Biochemist: The target is a CAP domain-containing protein from Rhodobacterales: MKIRITAIVATLSLALSACNPSVSNTTGSSETQRLSLGQSVDIAAVGARISALRAGQGLVRPLGHSAALQAAAQAHADDMARTGEFSHRGTNGSTVSSRLRSAGYNACFNAENIAYGQTRIAQVFQDWMSSPGHRRSILAAEATQFGFARNGTYSVLLLGRSC

The starting design is a 66-residue minibinder: MEFLRVKPFKYKDRIIYAFEAEDYWLVFDMRDGELFRVPKDIMKKIKSYEDFAEKVKKGKIKEVEE

A model of the two together, with the target as the first chain:
């Protein structure tokens, strides 16, 4: 079961990208590639994954999706992908908190996980749950909302609770 | 997005979390870390984990693609 399902996902790794050569003929190819990777993110599926991982530790209330957390997560994923700088600090000096304020999110709680290099979202979460600090962020009881974004193989998860 | 209902269930050493959305279910297997999108008409016919697993094997239930 697991191996056959993994083989189905490997179809995506063939880079048969739904974005056919016709896209490269009309727009900037690097921006198109970035959008194609971001377009494959199923936010409802990410939310279910996070909520299930939390429920396994007794945190049974599902997280809600926040457009503001989403925007902040996307901005940081884009900055890291553009510059190659893998850090919680943005290249303009921004912090998690300042990015949240810029997105209009008044946080009474926030946490950020970042990752680089994984091609599958399932692997990103597996790696985070195997890392004590990252796991602690995902399992923070204070969190009620999330945002999740990718650009290339840069992933950003924001957890928050608004005031 | 908000899920309408969350239904946990256990089968042997597996814990399965099922999240009901408006038009489908999202089903997460904690043991293997796999997530599935299940049409509601199929979900209401599932009687056991073995039935679910057989439907995955036959391609009637697909893992969420990333």
């Amino acid at each position: 079961m697991k191996i056959r399902i993994t083989a189905i996902v490997a179809t995506l790794s063939l880079a048969l990208s739904a974005c056919n050569p016709s896209v490269s003929n009309t727009t900037g190819s690097s921006e198109t590639q970035r959008l194609s990777l971001g377009q494959s993110v199923d936010i409802a599926a990410v939310g279910a994954r996070i909520s299930a991982l939390r429920a396994g530790q007794g945190l049974v209330r599902p997280l809600g999706h926040s457009a503001a957390l989403q925007a902040a997560a996307q901005a940081h994923a884009d900055d890291m992908a553009r510059t190659g700088e893998f850090s919680h600090r943005g290249t303009n000096g921004s912090t998690v908190s300042s990015r949240l304020r810029s997105a209009g999110y008044n946080a009474c709680f926030n946490a950020e996980n970042i990752a680089y290099g994984q091609t599958r979202i399932a692997q990103v979460f597996q790696d985070w749950m195997s890392s004590p600090g990252h796991r602690r962020s995902i399992l923070a009881a204070e969190a009620t909302q999330f945002g999740f974004a990718r650009n290339g193989t840069y992933s950003v998860l924001l957890l928050g609770r608004s005031c | 997005m908000e899920f309408l209902r969350v239904k946990p269930f256990k089968y042997k050493d597996r814990i399965i979390y099922a999240f009901e959305a408006e038009d489908y279910w999202l089903v997460f297997d904690m043991r293997d870390g796999e997530l599935f999108r299940v049409p509601k008409d199929i979900m209401k016919k599932i009687k056991s984990y073995e039935d679910f697993a057989e439907k995955v094997k036959k391609g009637k239930i697909k893992e969420v693609e990333e």

Where do they meet?

Structural biologist: Mostly along a target helix whose small side chains, A44, A45, A48, A52 and A55, leave room for larger nonpolar groups. The binder covers it with M1, F3, Y17, F19, L26, F28, M30 and L35. Binder R37, E63 and E66 add salt bridges to target D42, R120 and R49, respectively. All the structures and effects here are computed predictions, untested by experiment.

Biochemist: If you tried L26E in the binder, what would you anticipate for binding?

Structural biologist: A predicted decline. Binder L26, on the third strand, rests against target A44 and A48, while the glutamate candidate cannot be placed reliably. Burying a charge against alanines, with nothing to neutralize it, is probably costly.

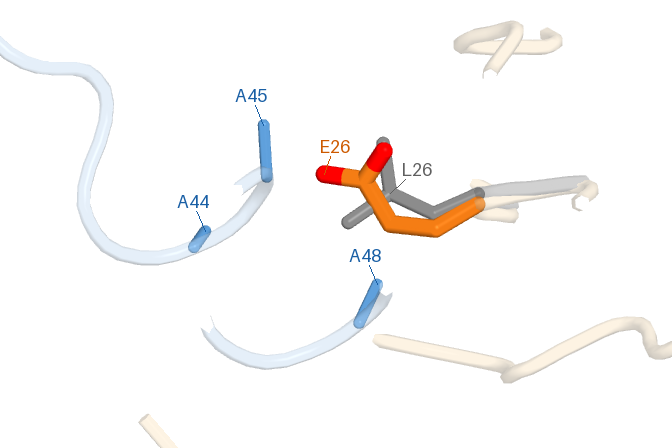
Binder L26E near target A44, A45 and A48, with the old side chain gray, the new one orange and target residues blue. Each close-up shows one of several predicted models, with close polar atoms joined by dashes; the discussion ignores those that don't recur across predictions.

Biochemist: What is the impact of V6T/F19Y/E66L on binding strength?

Structural biologist: Predicted strength decreases, and no clear binding arrangement emerges. Beforehand, binder V6 has no stable contact, F19 covers target A48, S51 and A52, and E66 pairs with target R49. A buried hydroxyl or the loss of a polar terminal side chain could hurt, but the effects cannot be separated.

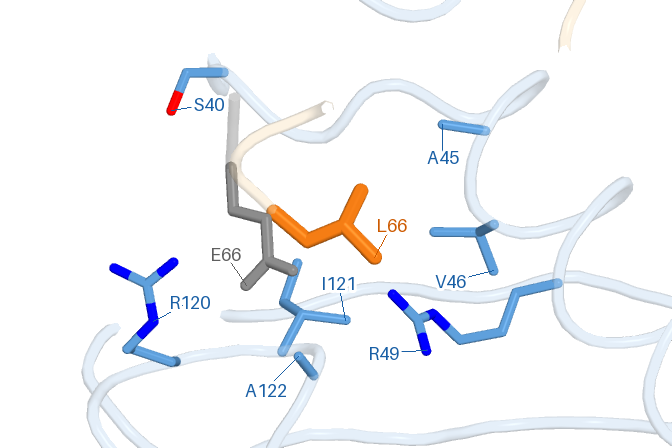
Binder E66L with target S40, A45, V46, R49, R120, I121 and A122.

Biochemist: Does Y49D leave the target bound more firmly than the starting design does?

Structural biologist: No, less firmly, by prediction. Y49, in the binder's second helix, only grazes the target's M1, yet with aspartate the binder's placement becomes uncertain. So faint a contact doesn't explain the result.

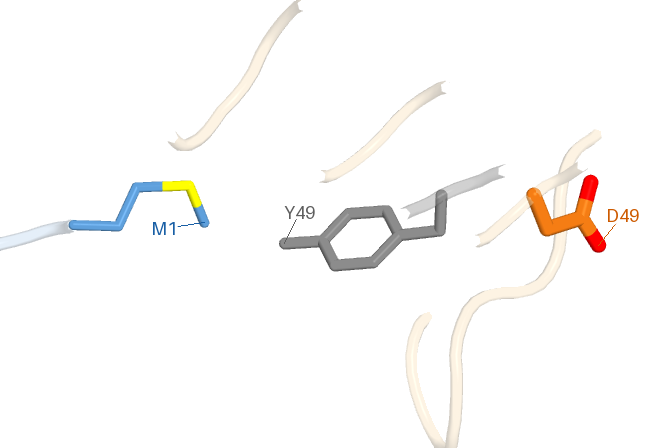
Binder Y49D, laid onto the earlier design's pose, near target M1.

Biochemist: Assuming the E66Q candidate were built, would it beat the starting design?

Structural biologist: Most likely, yes, on predicted binding. The binder's terminal residue gives up its salt bridge to target R49, and the binder shifts. Q66 hydrogen-bonds to the backbone of target S40 and D42, nestles against V41, D42 and I121, and forms a backbone-to-backbone hydrogen bond with A122. An amide can donate as well as accept hydrogen bonds, which may suit this exposed backbone. This candidate becomes the current lead.

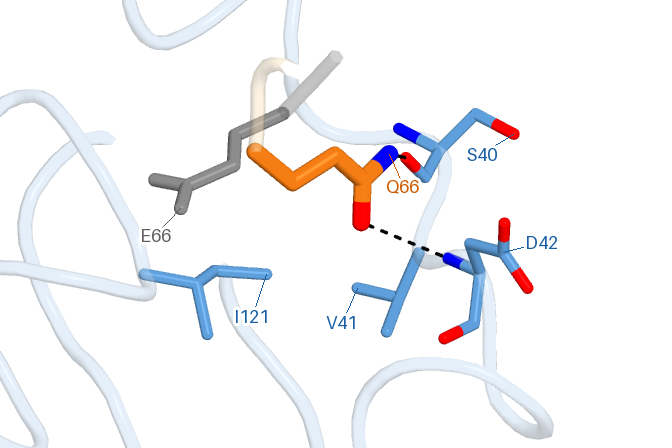
Binder E66Q among target S40, V41, D42 and I121, with the old binder laid onto the new pose.

Biochemist: Is binding preserved when L4F is added?

Structural biologist: No, it's predicted to be reduced. Neither side chain at this position on the binder's first strand keeps a contact with the target. The binder moves, but the contacts offer no explanation.

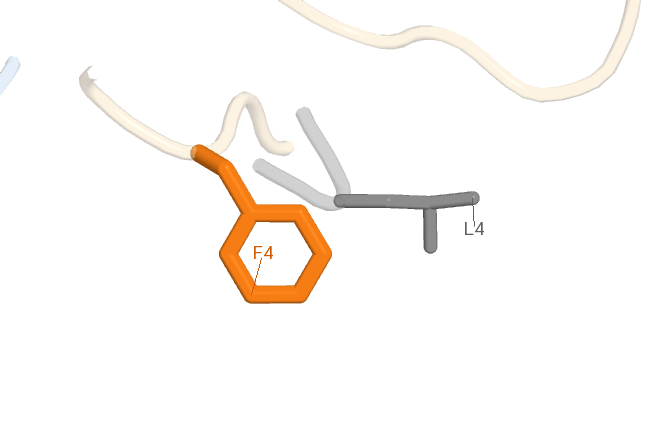
Binder L4F, with the old binder laid onto the new pose and no target residue close enough to draw.

Biochemist: What would you anticipate from M1Y/F3Y/M30V?

Structural biologist: A large decline in modelled binding. In the binder's loops, M1 lies against target A44, H65 and F146, F3 against A48, and M30 against A52 and L53. The candidate has no dependable fit. Flexible methionines may follow these surfaces better than tyrosine or valine, though no single substitution can be blamed.

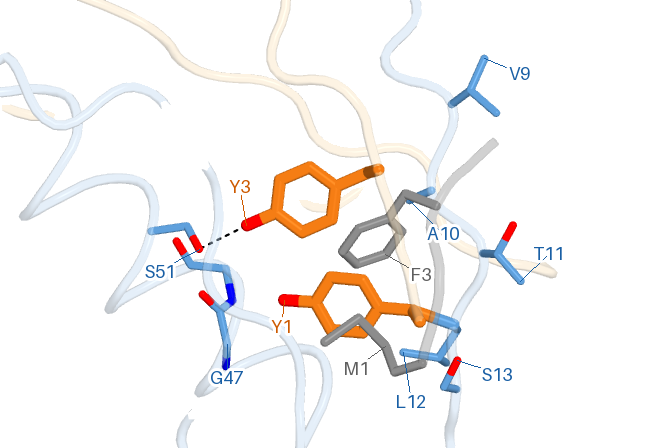
Binder M1Y/F3Y with target V9 through S13, G47, A48 and S51.

Biochemist: How does F28N affect binding strength?

Structural biologist: Computed strength decreases sharply. From the third strand, binder F28 spans target R49, A52 and L53. With asparagine, the complex is poorly defined, plausibly because a small polar group cannot replace a broad nonpolar ring in the middle of the interface.

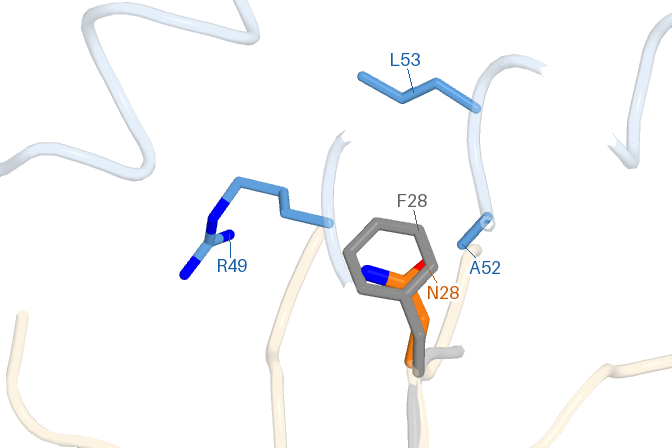
Binder F28N facing target R49, A52 and L53.

Biochemist: I'm curious whether E65L holds the target more firmly than the current lead.

Structural biologist: Yes, more firmly, the prediction says. Both glutamate and leucine at this binder loop position just brush target R120. The binder resettles and its F3 gains contact with target G47, so the benefit may be indirect. E65L is kept alongside E66Q.

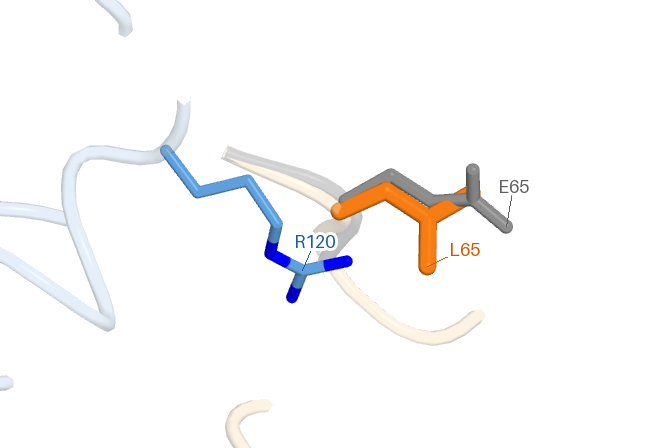
Binder E65L beside target R120.

Biochemist: Would a V6L/F19W candidate beat the current lead?

Structural biologist: Probably not; its predicted binding falls far short. In the lead, binder V6 now meets target P62, and F19 fits against A48, S51, A52 and P62. Enlarging both leaves no convincing placement. Crowding is a reasonable guess, from either substitution or both.

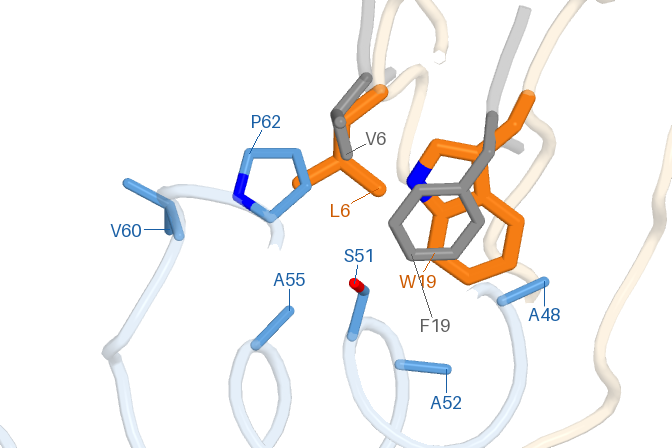
Binder V6L/F19W with target A48, S51, A52, A55, V60 and P62.

Biochemist: Is binding preserved with Y17V?

Structural biologist: No, it's greatly reduced in the model. Binder Y17, on the second strand, covers target A52, A55 and G56 and hydrogen-bonds to the A55 backbone. Valine reaches only A52. The binder shifts and its F28 regains target L53, apparently too little compensation here.

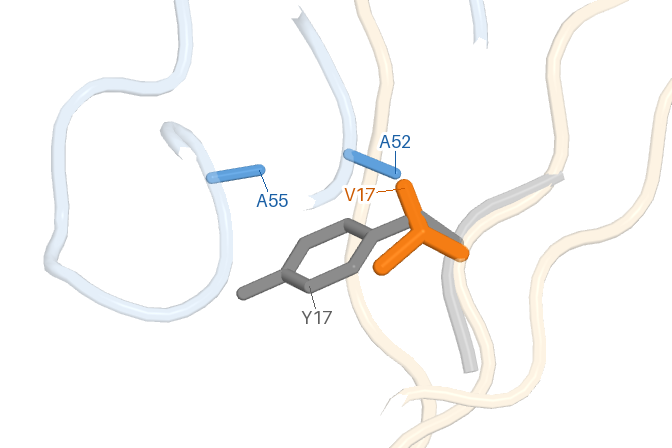
Binder Y17V near target A52 and A55, with the old binder laid onto the new pose.

Biochemist: And if you tried Y17I?

Structural biologist: A decline in expected binding. Isoleucine also keeps only target A52 and loses the hydrogen bond. As the binder moves, its F28 picks up target L53 and its V6 leaves target P62. The extra carbon may soften the loss relative to valine, though the contacts don't show how.

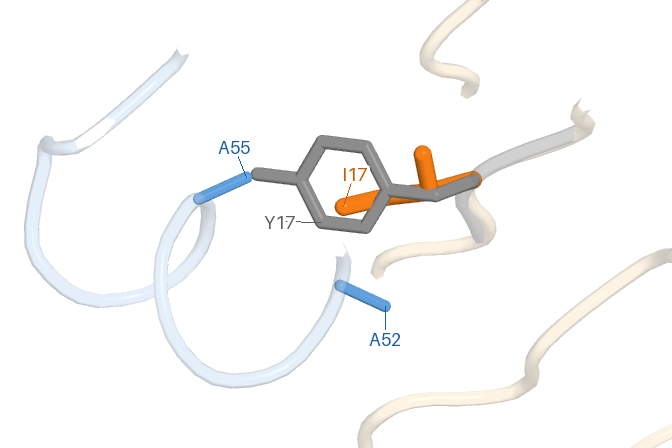
Binder Y17I near target A52 and A55, with the old binder laid onto the new pose.

Biochemist: What does L26A/L35I/Q66A do to binding strength?

Structural biologist: Predicted strength drops steeply. In the current lead, binder L26 covers target A44 and A48, L35 on the fourth strand covers target A45, and Q66 hydrogen-bonds to the target backbone. The candidate cannot be positioned with any certainty. The alanines probably sacrifice both packing and side-chain hydrogen bonds, but each substitution's share is unknown.

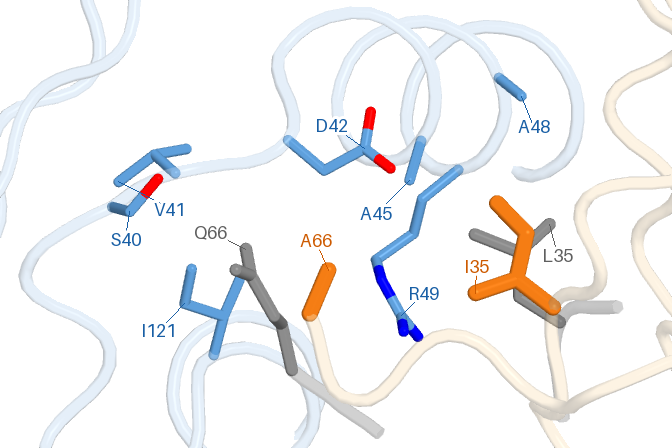
Binder L35I/Q66A with target S40, V41, D42, A45, A48, R49 and I121.

Biochemist: Does I15M/A21L leave the target bound more firmly than the current lead does?

Structural biologist: Yes, more firmly, as modelled. Binder position 15, on the second strand, has no lasting contact before or after, while L21 reaches from a loop to skim target A44, which alanine does not. The binder adjusts, bringing its F3 against target P62. That added packing may help, but neither substitution can take sole credit. Both are carried forward.

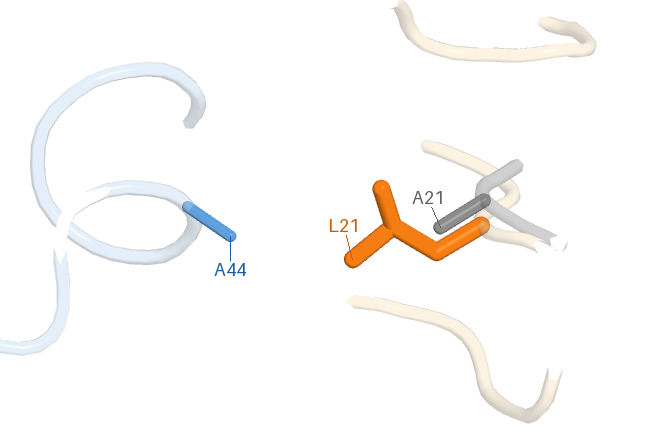
Binder A21L beside target A44.

Biochemist: Assuming Y17W/L26F/E63R were built, would it beat the current lead?

Structural biologist: Probably not; its computed binding falls short. Binder W17 keeps target A55 and reaches V60, but gives up A52, G56 and the hydrogen bond. Binder F26 adds target A45 to A44 and A48. In the binder's tail, E63 only grazes target R120, and arginine there holds no contact. The losses at position 17 may outweigh the new packing, though any of the three could be responsible.

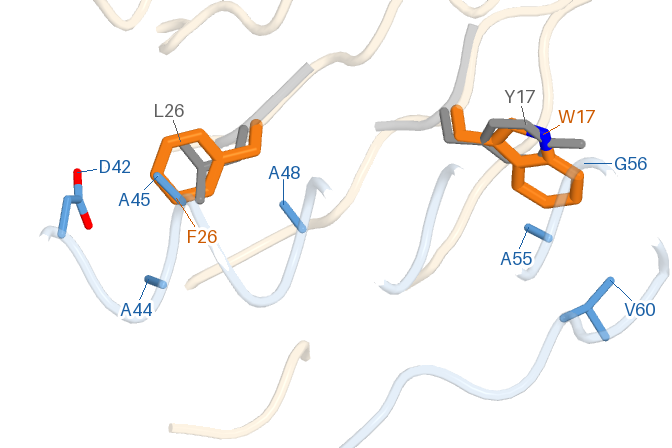
Binder Y17W/L26F with target D42, A44, A45, A48, A55, G56 and V60.

Biochemist: Is binding preserved in the V6T/P8I/Y17V candidate?

Structural biologist: Preserved and improved, by prediction. On the binder's first strand, T6 touches target P62 more lightly than valine does, and position 8 stays out of contact. Binder V17 loses the hydrogen bond and target G56, but this time holds both A52 and A55. Binder F19 regains target P62, and Q66 gains a backbone hydrogen bond to target R49. Since Y17V alone does so poorly in an earlier lead, its effect seems to depend on its surroundings, whether T6, I8 or the inherited I15M/A21L. All three substitutions join the current lead.

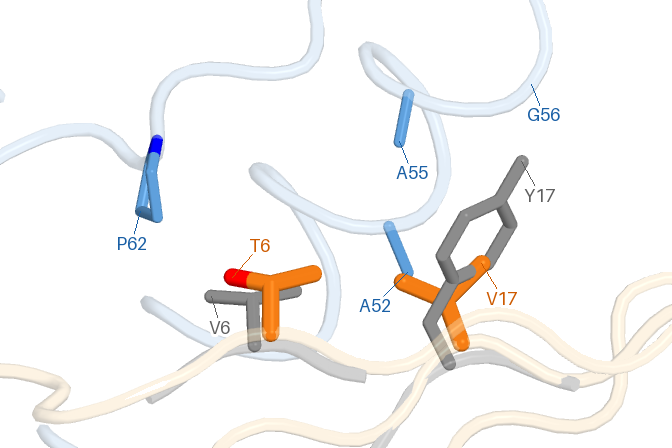
Binder V6T/Y17V with target A52, A55, G56 and P62.

Biochemist: What would you anticipate from Y11K?

Structural biologist: Essentially no change in predicted binding. Neither tyrosine nor lysine at this spot on the binder's first strand stays in touch with the target, which probably explains why a charge is tolerated. The lead keeps Y11.

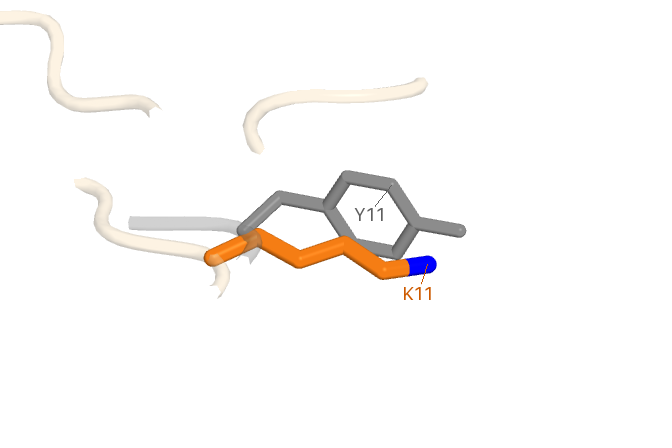
Binder Y11K, with no target residue close enough to draw.

Biochemist: What is the impact of F3L/V64I on binding strength?

Structural biologist: Modelled strength decreases greatly. Binder F3 spans target G47, A48 and P62, whereas leucine retains only P62. In the tail, I64 brushes target A45 as valine does, and R120 too. Binder M1 also loses target H65 and F146, and V17 loses target A55. The ring may help seat the binder, although V64I cannot be ruled out as a cause.

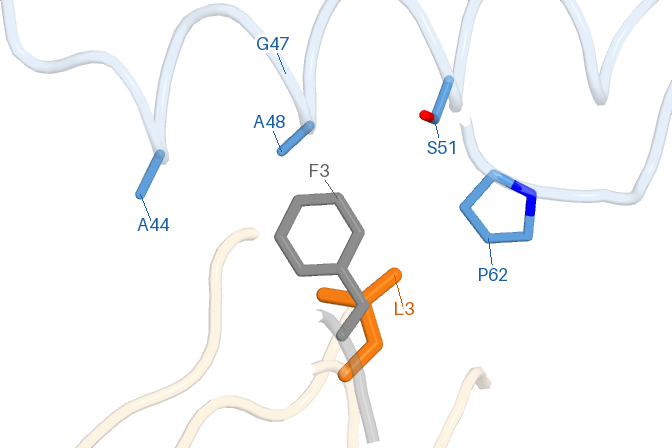
Binder F3L near target A44, G47, A48, S51 and P62.

Biochemist: Which design comes out best overall?

Structural biologist: The one carrying V6T/P8I/I15M/Y17V/A21L/E65L/E66Q, predicted to bind far better than the start, with a confidently modelled interface: MEFLRTKIFKYKDRMIVAFELEDYWLVFDMRDGELFRVPKDIMKKIKSYEDFAEKVKKGKIKEVLQ

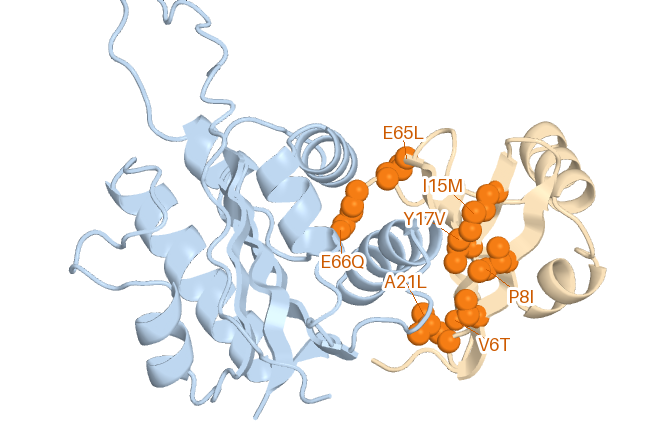
The whole final complex, with the target pale blue, the binder pale orange and side chains that differ from the start as orange spheres.

Biochemist: So what does this target want from a binder?

Structural biologist: The predictions favor nonpolar cover for its alanine-rich helix: phenylalanines at binder positions 3, 19 and 28, leucines at 26 and 35, and methionines at 1 and 30. Of these, only L26 and F28 are probed by single substitutions. At the helix's end, binder V17 covers target A52 and A55, while binder M15 reaches target G56 in the final complex. Position 17 depends on context, with tyrosine favored over valine or isoleucine as lone changes.

At the edge, they favor glutamine at binder position 66, bonding to the backbone of target S40 and D42, with leucine beside it at 65. Binder R37 keeps its salt bridge to target D42. They argue against charged or small polar groups at binder positions 26 and 28 and, from combined substitutions only, against shrinking F3 or putting tryptophan at 17 or 19. Even positions with little or no contact deserve care, since both L4F and Y49D weaken predicted binding.